Designing a minibinder for a STAS/SEC14 domain protein

The target is a STAS/SEC14 domain-containing protein from Sphingomonadaceae.

Target sequence: MLTIDVADDGLVELVVDGAISREDYDRVVATLEAQFATHRKVNVVEIVRAFGGIAPALWWQEVKWSFGHLDRFGRCAMVTDSGWIGPVARTLGAMLPIELRTFGTNELAAARAWARGSD

Starting binder: NMKEEIKKQIIAAANEKFTQLSIQALDQAERNGASEEEREQLALKLSFIQIQLTEYLKDYLDSLD

Co-folded model of the target and the binder:
Amino acid sequence: MLTIDVADDGLVELVVDGAISREDYDRVVATLEAQFATHRKVNVVEIVRAFGGIAPALWWQEVKWSFGHLDRFGRCAMVTDSGWIGPVARTLGAMLPIELRTFGTNELAAARAWARGSD
Amino acid sequence: NMKEEIKKQIIAAANEKFTQLSIQALDQAERNGASEEEREQLALKLSFIQIQLTEYLKDYLDSLD
């Protein structure tokens, strides 16, 4: 299940809690593309409460789509208390052409401020 | 030609580094309690990222010509 919220300033907030369906993926893409229409760069906060998996073809589609839009993303905050998602994201983040930071769920206010450039 | 060989070397070095980081990430996930299913999902995403990163880098290097 995936929940989407868009703030007045265009910050996109995603809550991942379980498996990601094609319908979930399509809603995220539609939301981001709508924000691209009015913002040169879109900032994102992704909150991972539980990751229940995603079909391989959809994983490939998500990665390909993301790499096709790298110049349209600003700051990407990942919020999770997972013992492995945060450390993995930090290990790989320096290799990727994205501005990514990780936060615990007790740091959600800081994550939102950083993603907005208010830190 | 020499320019193309340099591009190939840059791409190969980036792939080698990403492979090393992917192994490190999978080891981190295992040590930090990721299930086998979670690690299989991670490995799959990492392989997809590596493919796309390679194409991204190739396109970027070609754009500098």

Every structure and outcome here is computed, and none has been measured.

Q: In the binder's second helix, Ile49 and Gln52 both touch target Val63 and Phe67, and the glutamine also reaches target Trp60 and Lys64. Do I49S and Q52A leave predicted binding intact?

A: Yes, essentially untouched, and the starting design remains the current lead. The serine only grazes the old partners, while the alanine keeps target Phe67. Neither long side chain seems essential.

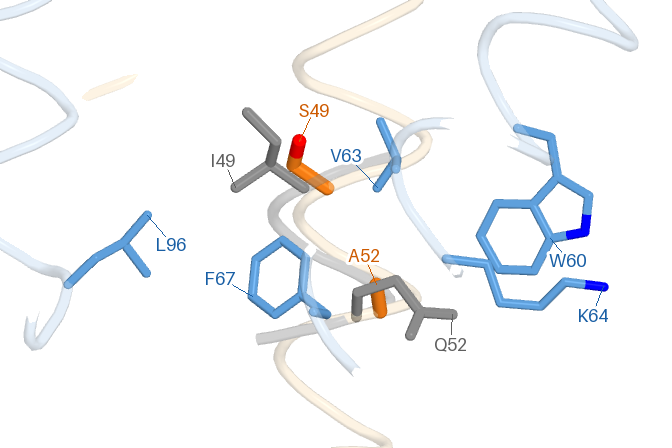
Q52A and I49S beside target Trp60, Val63 and Phe67, with old side chains gray, new ones orange and target residues blue. Each close-up shows one of several predicted models, with close polar atoms joined by dashes; the text goes by what most predictions agree on, which may be fewer bonds.

Q: Binder Ala34, in the loop, rests on target Trp84, and binder Lys45, in the second helix, on target Trp59 and Val63. I only have budget for predicted improvements. Does A34N with K45F qualify?

A: It doesn't; predicted binding falls sharply. The phenylalanine keeps the lysine's partners, but the asparagine hardly meets the tryptophan, and binder Lys17, Phe18 and Leu21 all lose target Met95. The swaps may shift the binder enough to loosen its first helix.

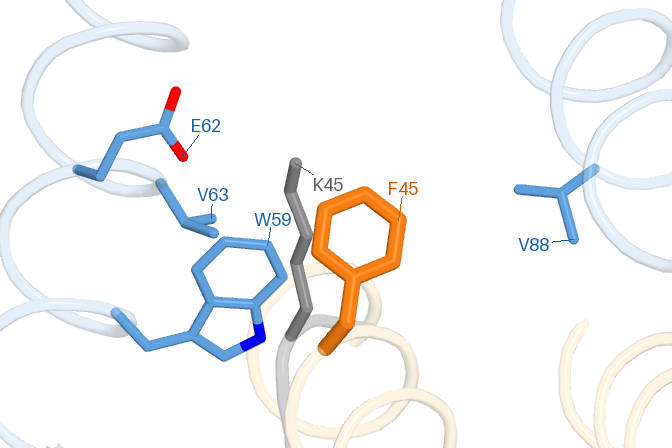
K45F near target Trp59, Glu62 and Val63.

Q: Binder Ala34 and Lys45 touch those same partners, and Ile51 in its second helix meets target Trp60. What is the predicted effect of A34R, K45E and I51M?

A: Negative, strongly so. The binder cannot be placed reliably, so there are no contacts to read. Repulsion between the new glutamate and target Glu62 is one possibility, but no swap is isolated.

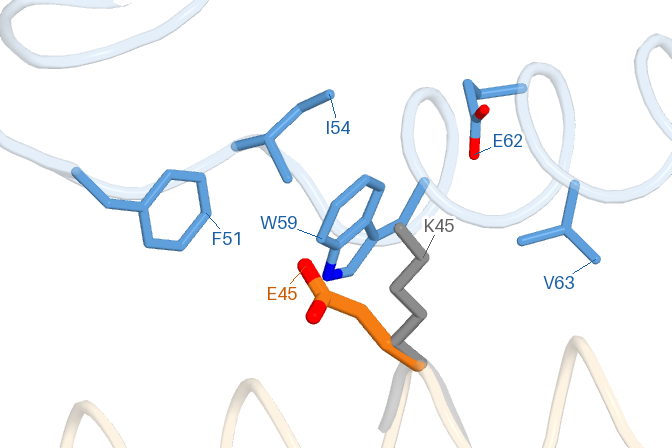
K45E laid onto the earlier design's pose, near target Trp59, Glu62 and Val63.

Q: In the binder's first helix, Leu21 touches target Met95, and the binder's Ala25 sits against target Val88 and Leu92. Do L21H and A25W leave predicted binding intact?

A: No, they are predicted to impair it. The histidine keeps target Met95, while the tryptophan hydrogen-bonds to target Thr91 and touches target Leu92 and Met95. However, binder Gln28 loses its own bond to that threonine, and binder Lys17 and Leu46 lose packing. The large ring may displace more than it contributes.

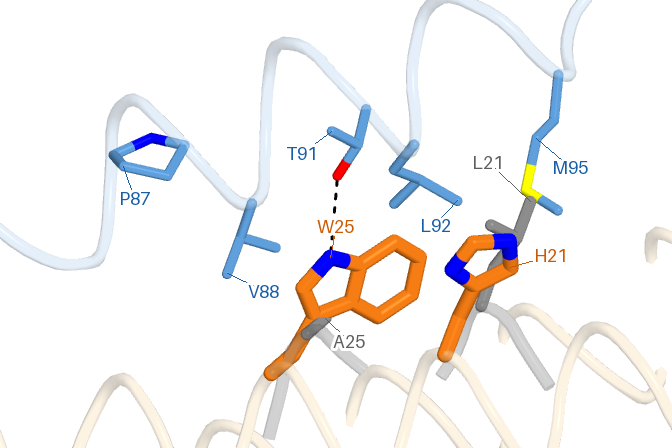
A25W and L21H beside target Thr91, Leu92 and Met95.

Q: Binder Lys17, in the first helix, touches target Met95, while binder Gln52 spans target Trp60, Val63, Lys64 and Phe67. Does K17R with Q52A qualify as a predicted improvement?

A: It qualifies; predicted binding goes up, and this design becomes the current lead. The arginine keeps target Met95, the alanine touches target Trp60 and Phe67, and the backbone of binder Lys45 gains a hydrogen bond to target Trp59. A small nonpolar group may suit the aromatic patch, though the credit belongs to the pair.

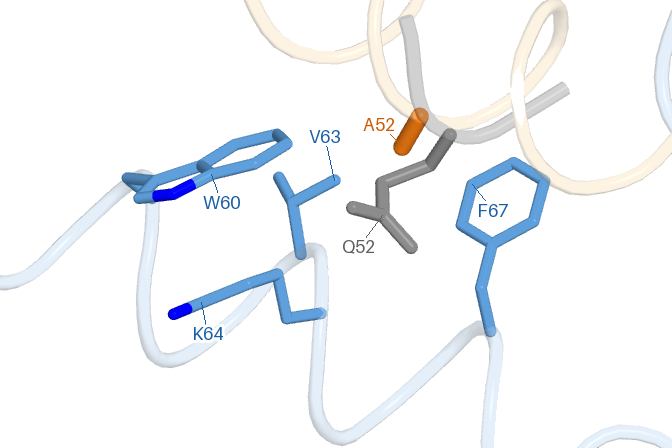
Q52A among target Trp60, Val63, Lys64 and Phe67.

Q: Binder Asn32, late in the first helix, hydrogen-bonds to the backbone of target Gly83 and packs against it and target Trp84. Binder Leu53, in the second helix, touches target Phe67. What is the predicted effect of N32S with L53V?

A: Negative. The serine keeps the hydrogen bond and the tryptophan contact but stops packing against the glycine, and the valine still meets target Phe67. Both side chains are shorter, so the fit may be looser.

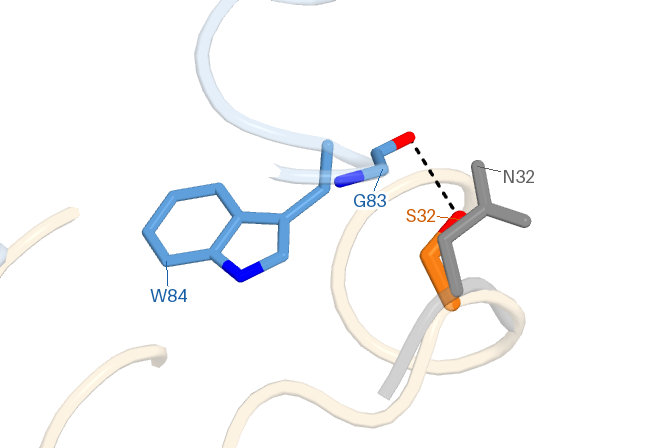
N32S beside target Gly83 and Trp84.

Q: Binder Lys8, in the first helix, has no lasting target contact, while binder Phe48, in the second, lies against target Pro56, Trp59 and Trp60. Do K8R and F48Y leave predicted binding intact?

A: No, they impair it badly in the prediction. The tyrosine has the same partners as the phenylalanine, and the arginine stays off the target. The contacts do not explain this drop.

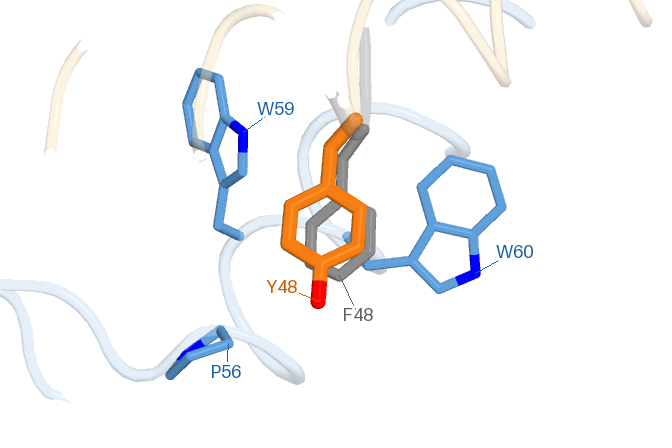
F48Y against target Pro56, Trp59 and Trp60.

Q: Binder Leu42, in the second helix, touches target Trp84 and Val88, and binder Phe48 meets target Pro56, Trp59 and Trp60. Does L42A with F48Y earn a place in my budget?

A: It does; predicted binding rises, and both swaps join the current lead. The alanine keeps only target Trp84, and the tyrosine keeps the ring's partners. Binder Phe18 and the backbone of binder Leu21 now engage target Thr91, while binder Ala25 moves from target Val88 to Pro87. Since F48Y also appeared in the previous design, trimming the leucine may be what lets the first helix settle.

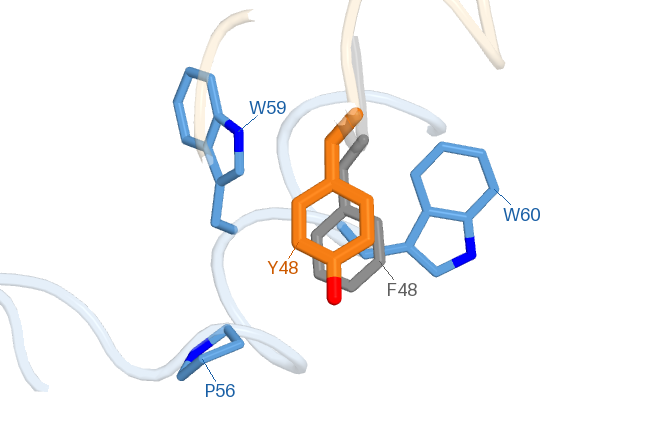
F48Y with target Pro56, Trp59 and Trp60 around it.

Q: Binder Ala29, in the first helix, touches target Trp84. Binder Lys45 touches target Trp84 and Trp59, bonding to the latter through its backbone. How are A29F and K45M predicted to affect binding?

A: Negatively. The phenylalanine stays on target Trp84, and the methionine keeps the backbone bond while reaching target Phe51 and Ile54. Binder Leu21, however, loses target Thr91 and Met95, and binder Ala25 loses target Pro87. The new packing may come at the first helix's expense.

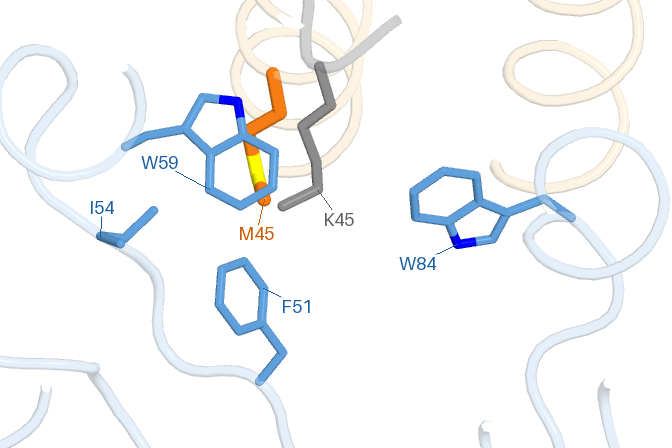
K45M among target Phe51, Ile54, Trp59 and Trp84.

Q: The binder's Ala34 in the loop and Glu38 in the second helix both rest on target Trp84. Does predicted binding survive A34V with E38D?

A: Yes, essentially unchanged, so the current lead stays. The valine adds target Gly83, while the shorter aspartate scarcely reaches the tryptophan and some packing along the second helix disappears. Gains and losses may cancel.

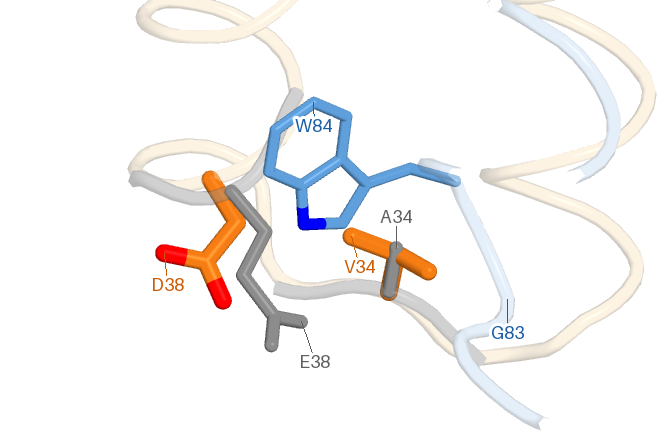
A34V and E38D beside target Gly83 and Trp84.

Q: Binder Ala25 touches target Pro87, and binder Tyr48 covers target Pro56, Trp59 and Trp60. If only predicted gains count, does A25V with Y48F qualify?

A: It doesn't; predicted binding drops steeply. The phenylalanine keeps the same partners and the valine adds target Val88, but binder Leu21 loses its hydrogen bond to target Thr91, and binder Leu46 and Leu53 lose packing. The branched valine may wedge the two surfaces apart.

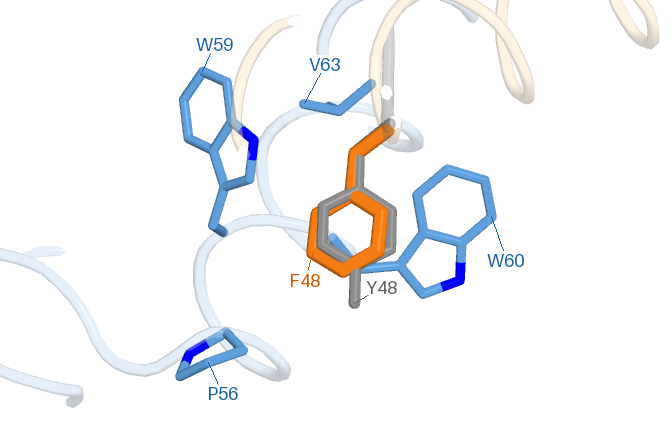
Y48F near target Pro56, Trp59, Trp60 and Val63.

Q: Starting from those same contacts, with target Pro87 and with the target's tryptophan patch, what is the predicted effect of A25I and Y48R?

A: Negative, by a large margin, and no dependable bound arrangement emerges. Isoleucine adds bulk at a close approach, and arginine replaces a ring with a charge, so either could be responsible.

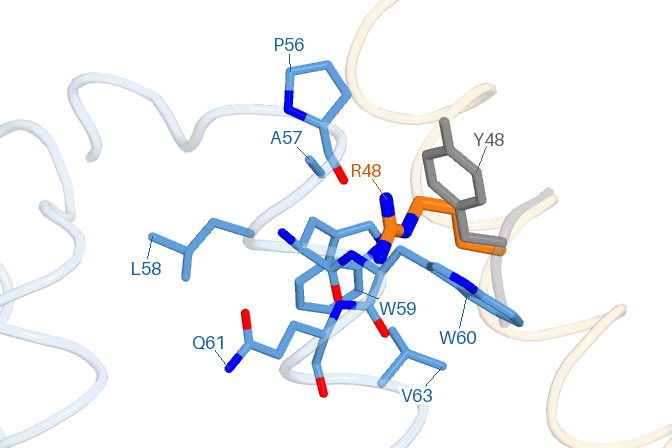
Y48R laid onto the earlier design's pose, near target Pro56, Trp59 and Trp60.

Q: Binder Gln24, in the first helix, now lacks a consistent partner, while binder Tyr48 lies on target Pro56, Trp59 and Trp60. Do Q24E and Y48F leave predicted binding intact?

A: Yes, essentially untouched, and neither is carried forward. The glutamate stays off the target, the phenylalanine adds target Val63, and binder Lys45 trades its backbone bond for a salt bridge with target Glu62. The tyrosine hydroxyl looks dispensable, which points to A25V as the likelier cause of the earlier drop with Y48F.

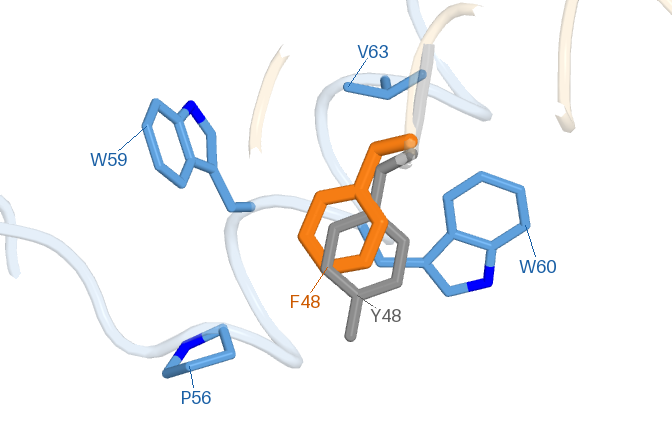
Y48F beside target Pro56, Trp59, Trp60 and Val63.

Q: Binder Lys3 and Glu4, early in the first helix, sit outside the interface, while binder Ile49 touches target Trp59, Val63, Phe67 and Leu92. Do K3S, E4K and I49S qualify for my budget?

A: They qualify; predicted binding goes up, and all three enter the current lead. Binder Ser49 keeps only target Phe67, and the other two still make no regular contact. Binder Lys45 gains target Val63 and the salt bridge with target Glu62. A smaller residue may let the helix reseat, but both I49S and that bridge have appeared in neutral designs, so the cause is uncertain.

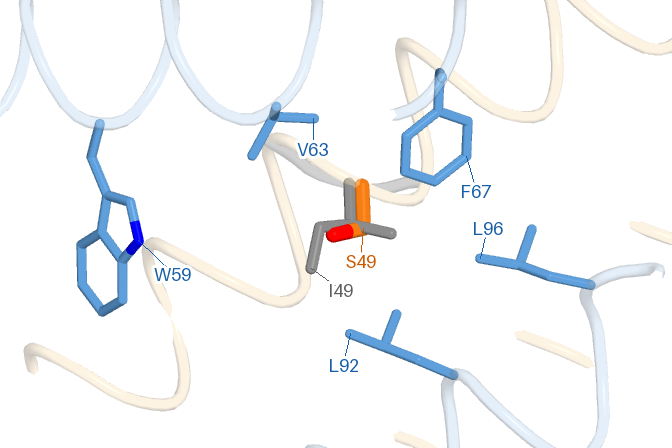
I49S among target Trp59, Val63, Phe67 and Leu92.

Q: Besides its salt bridge, binder Lys45 touches target Trp59, Val63 and Val88. Binder Tyr48 hydrogen-bonds to the backbone of target Pro56 and covers target Trp59, Trp60 and Val63. What is the predicted effect of K45G with Y48F?

A: Neutral, so the current lead stands. The glycine only brushes target Trp59, and both polar links vanish. The ring keeps its packing, and binder Ala52 and Leu53 gain target Trp60 and Met95, respectively, which may compensate.

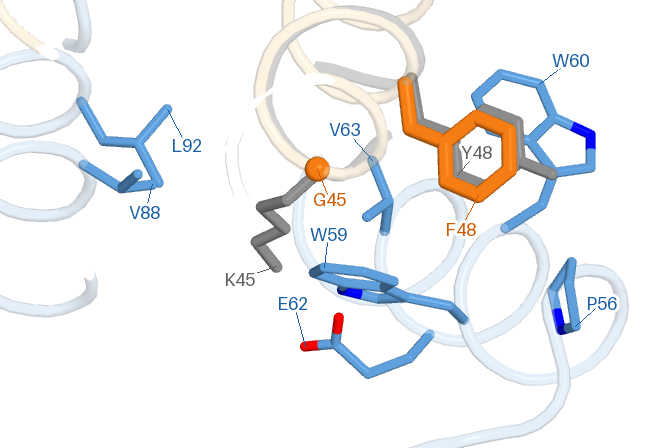
Y48F and K45G near target Pro56, Trp59, Trp60 and Glu62.

Q: Along the first helix, binder Phe18 and Leu21 share target Thr91 and Met95, the ring also meets target Leu92, and binder Ala25 touches target Pro87. Do F18L, L21P and A25I leave predicted binding intact?

A: No, they are predicted to impair it severely, leaving the binder's placement uncertain. Proline probably disrupts the helix, and every design that enlarges binder Ala25 has fared poorly, though always alongside other swaps.

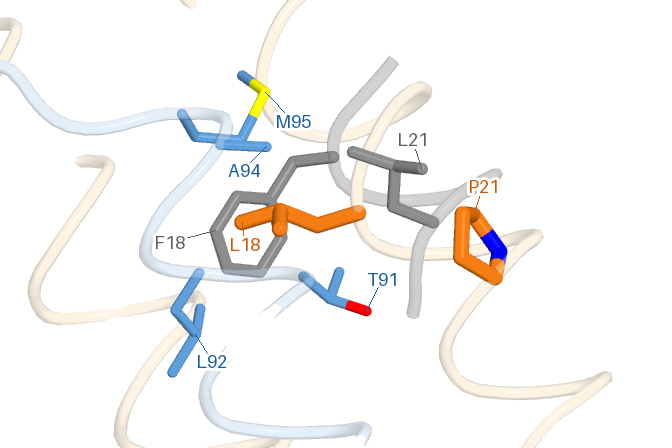
F18L and L21P beside target Thr91, Leu92 and Met95.

Q: Binder Ser49 touches target Phe67, and binder Tyr56, further along the second helix, touches target Leu70 and Pro97. Does S49F with Y56S qualify as a predicted gain?

A: It doesn't; predicted binding goes far down. The phenylalanine spreads across target Trp59, Val63, Phe67, Leu92 and Leu96, while the new serine meets only target Phe67. Losing the tyrosine's packing, crowding the interface, or both may outweigh the added contacts.

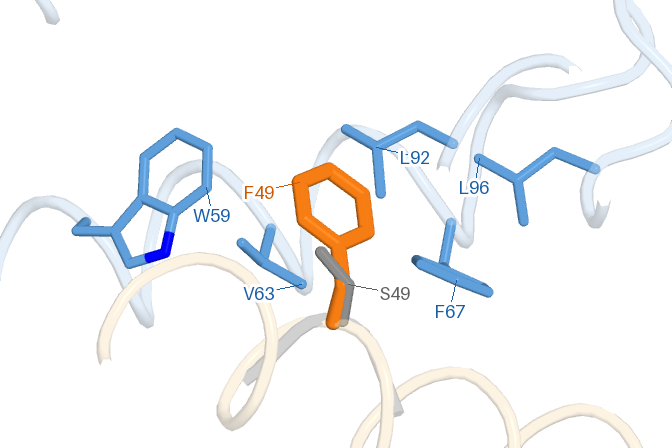
S49F among target Trp59, Val63, Phe67, Leu92 and Leu96.

Q: Binder Leu21 touches target Thr91 and Met95, and binder Gln41, in the second helix, touches target Phe51, Trp59 and Trp84. What is the predicted effect of L21A with Q41N?

A: Neutral, and the current lead is kept. The alanine retains target Met95 and the asparagine retains both tryptophans, which seems to be enough.

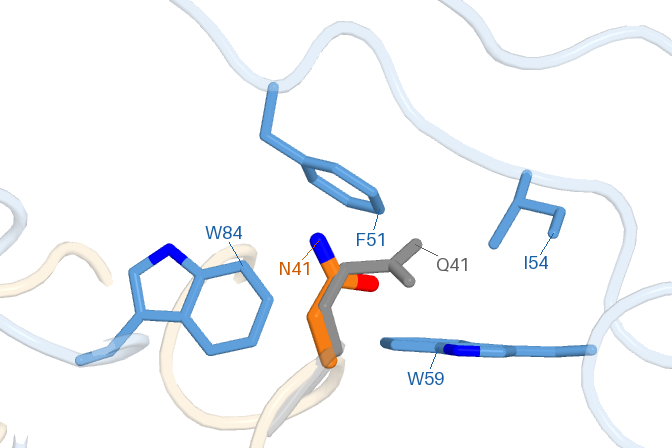
Q41N near target Phe51, Trp59 and Trp84.

The best design carries K3S, E4K, K17R, L42A, F48Y, I49S and Q52A. It is predicted to bind far better than the start, with a confidently modelled interface.

Final binder: NMSKEIKKQIIAAANERFTQLSIQALDQAERNGASEEEREQAALKLSYSQIALTEYLKDYLDSLD

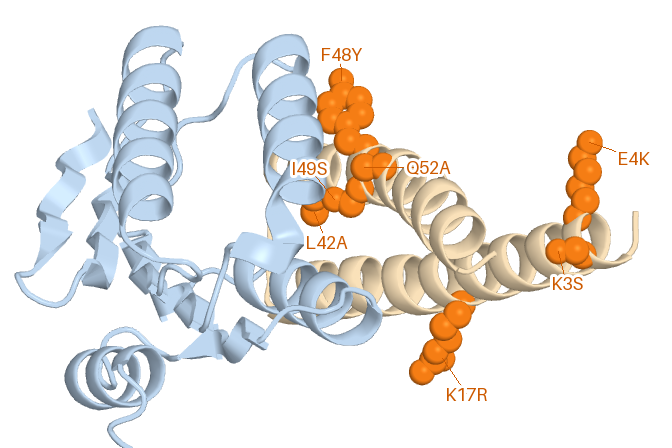
The final complex, with the target pale blue, the binder pale orange and side chains that differ from the start as orange spheres.

The predictions favor a binder that covers this largely nonpolar surface with a few rings and keeps the residues between them small. Binder position 48 suits tyrosine or phenylalanine against target Trp59 and Trp60. Binder Phe18 on target Met95 and binder Tyr56 on target Leu70 and Pro97 look worth keeping, as does binder Asn32 at the backbone of target Gly83, although none was changed alone.

Small side chains are favored at binder position 25, facing target Pro87, at binder positions 29 and 42, facing target Trp84, and at binder positions 49 and 52, facing target Phe67. Binder positions 21, 41 and 45 tolerate shortening. The predictions disfavor designs with proline in the first helix, added bulk at binder position 25 or 29, arginine at 48, phenylalanine at 49, or phenylalanine, methionine or glutamate at 45.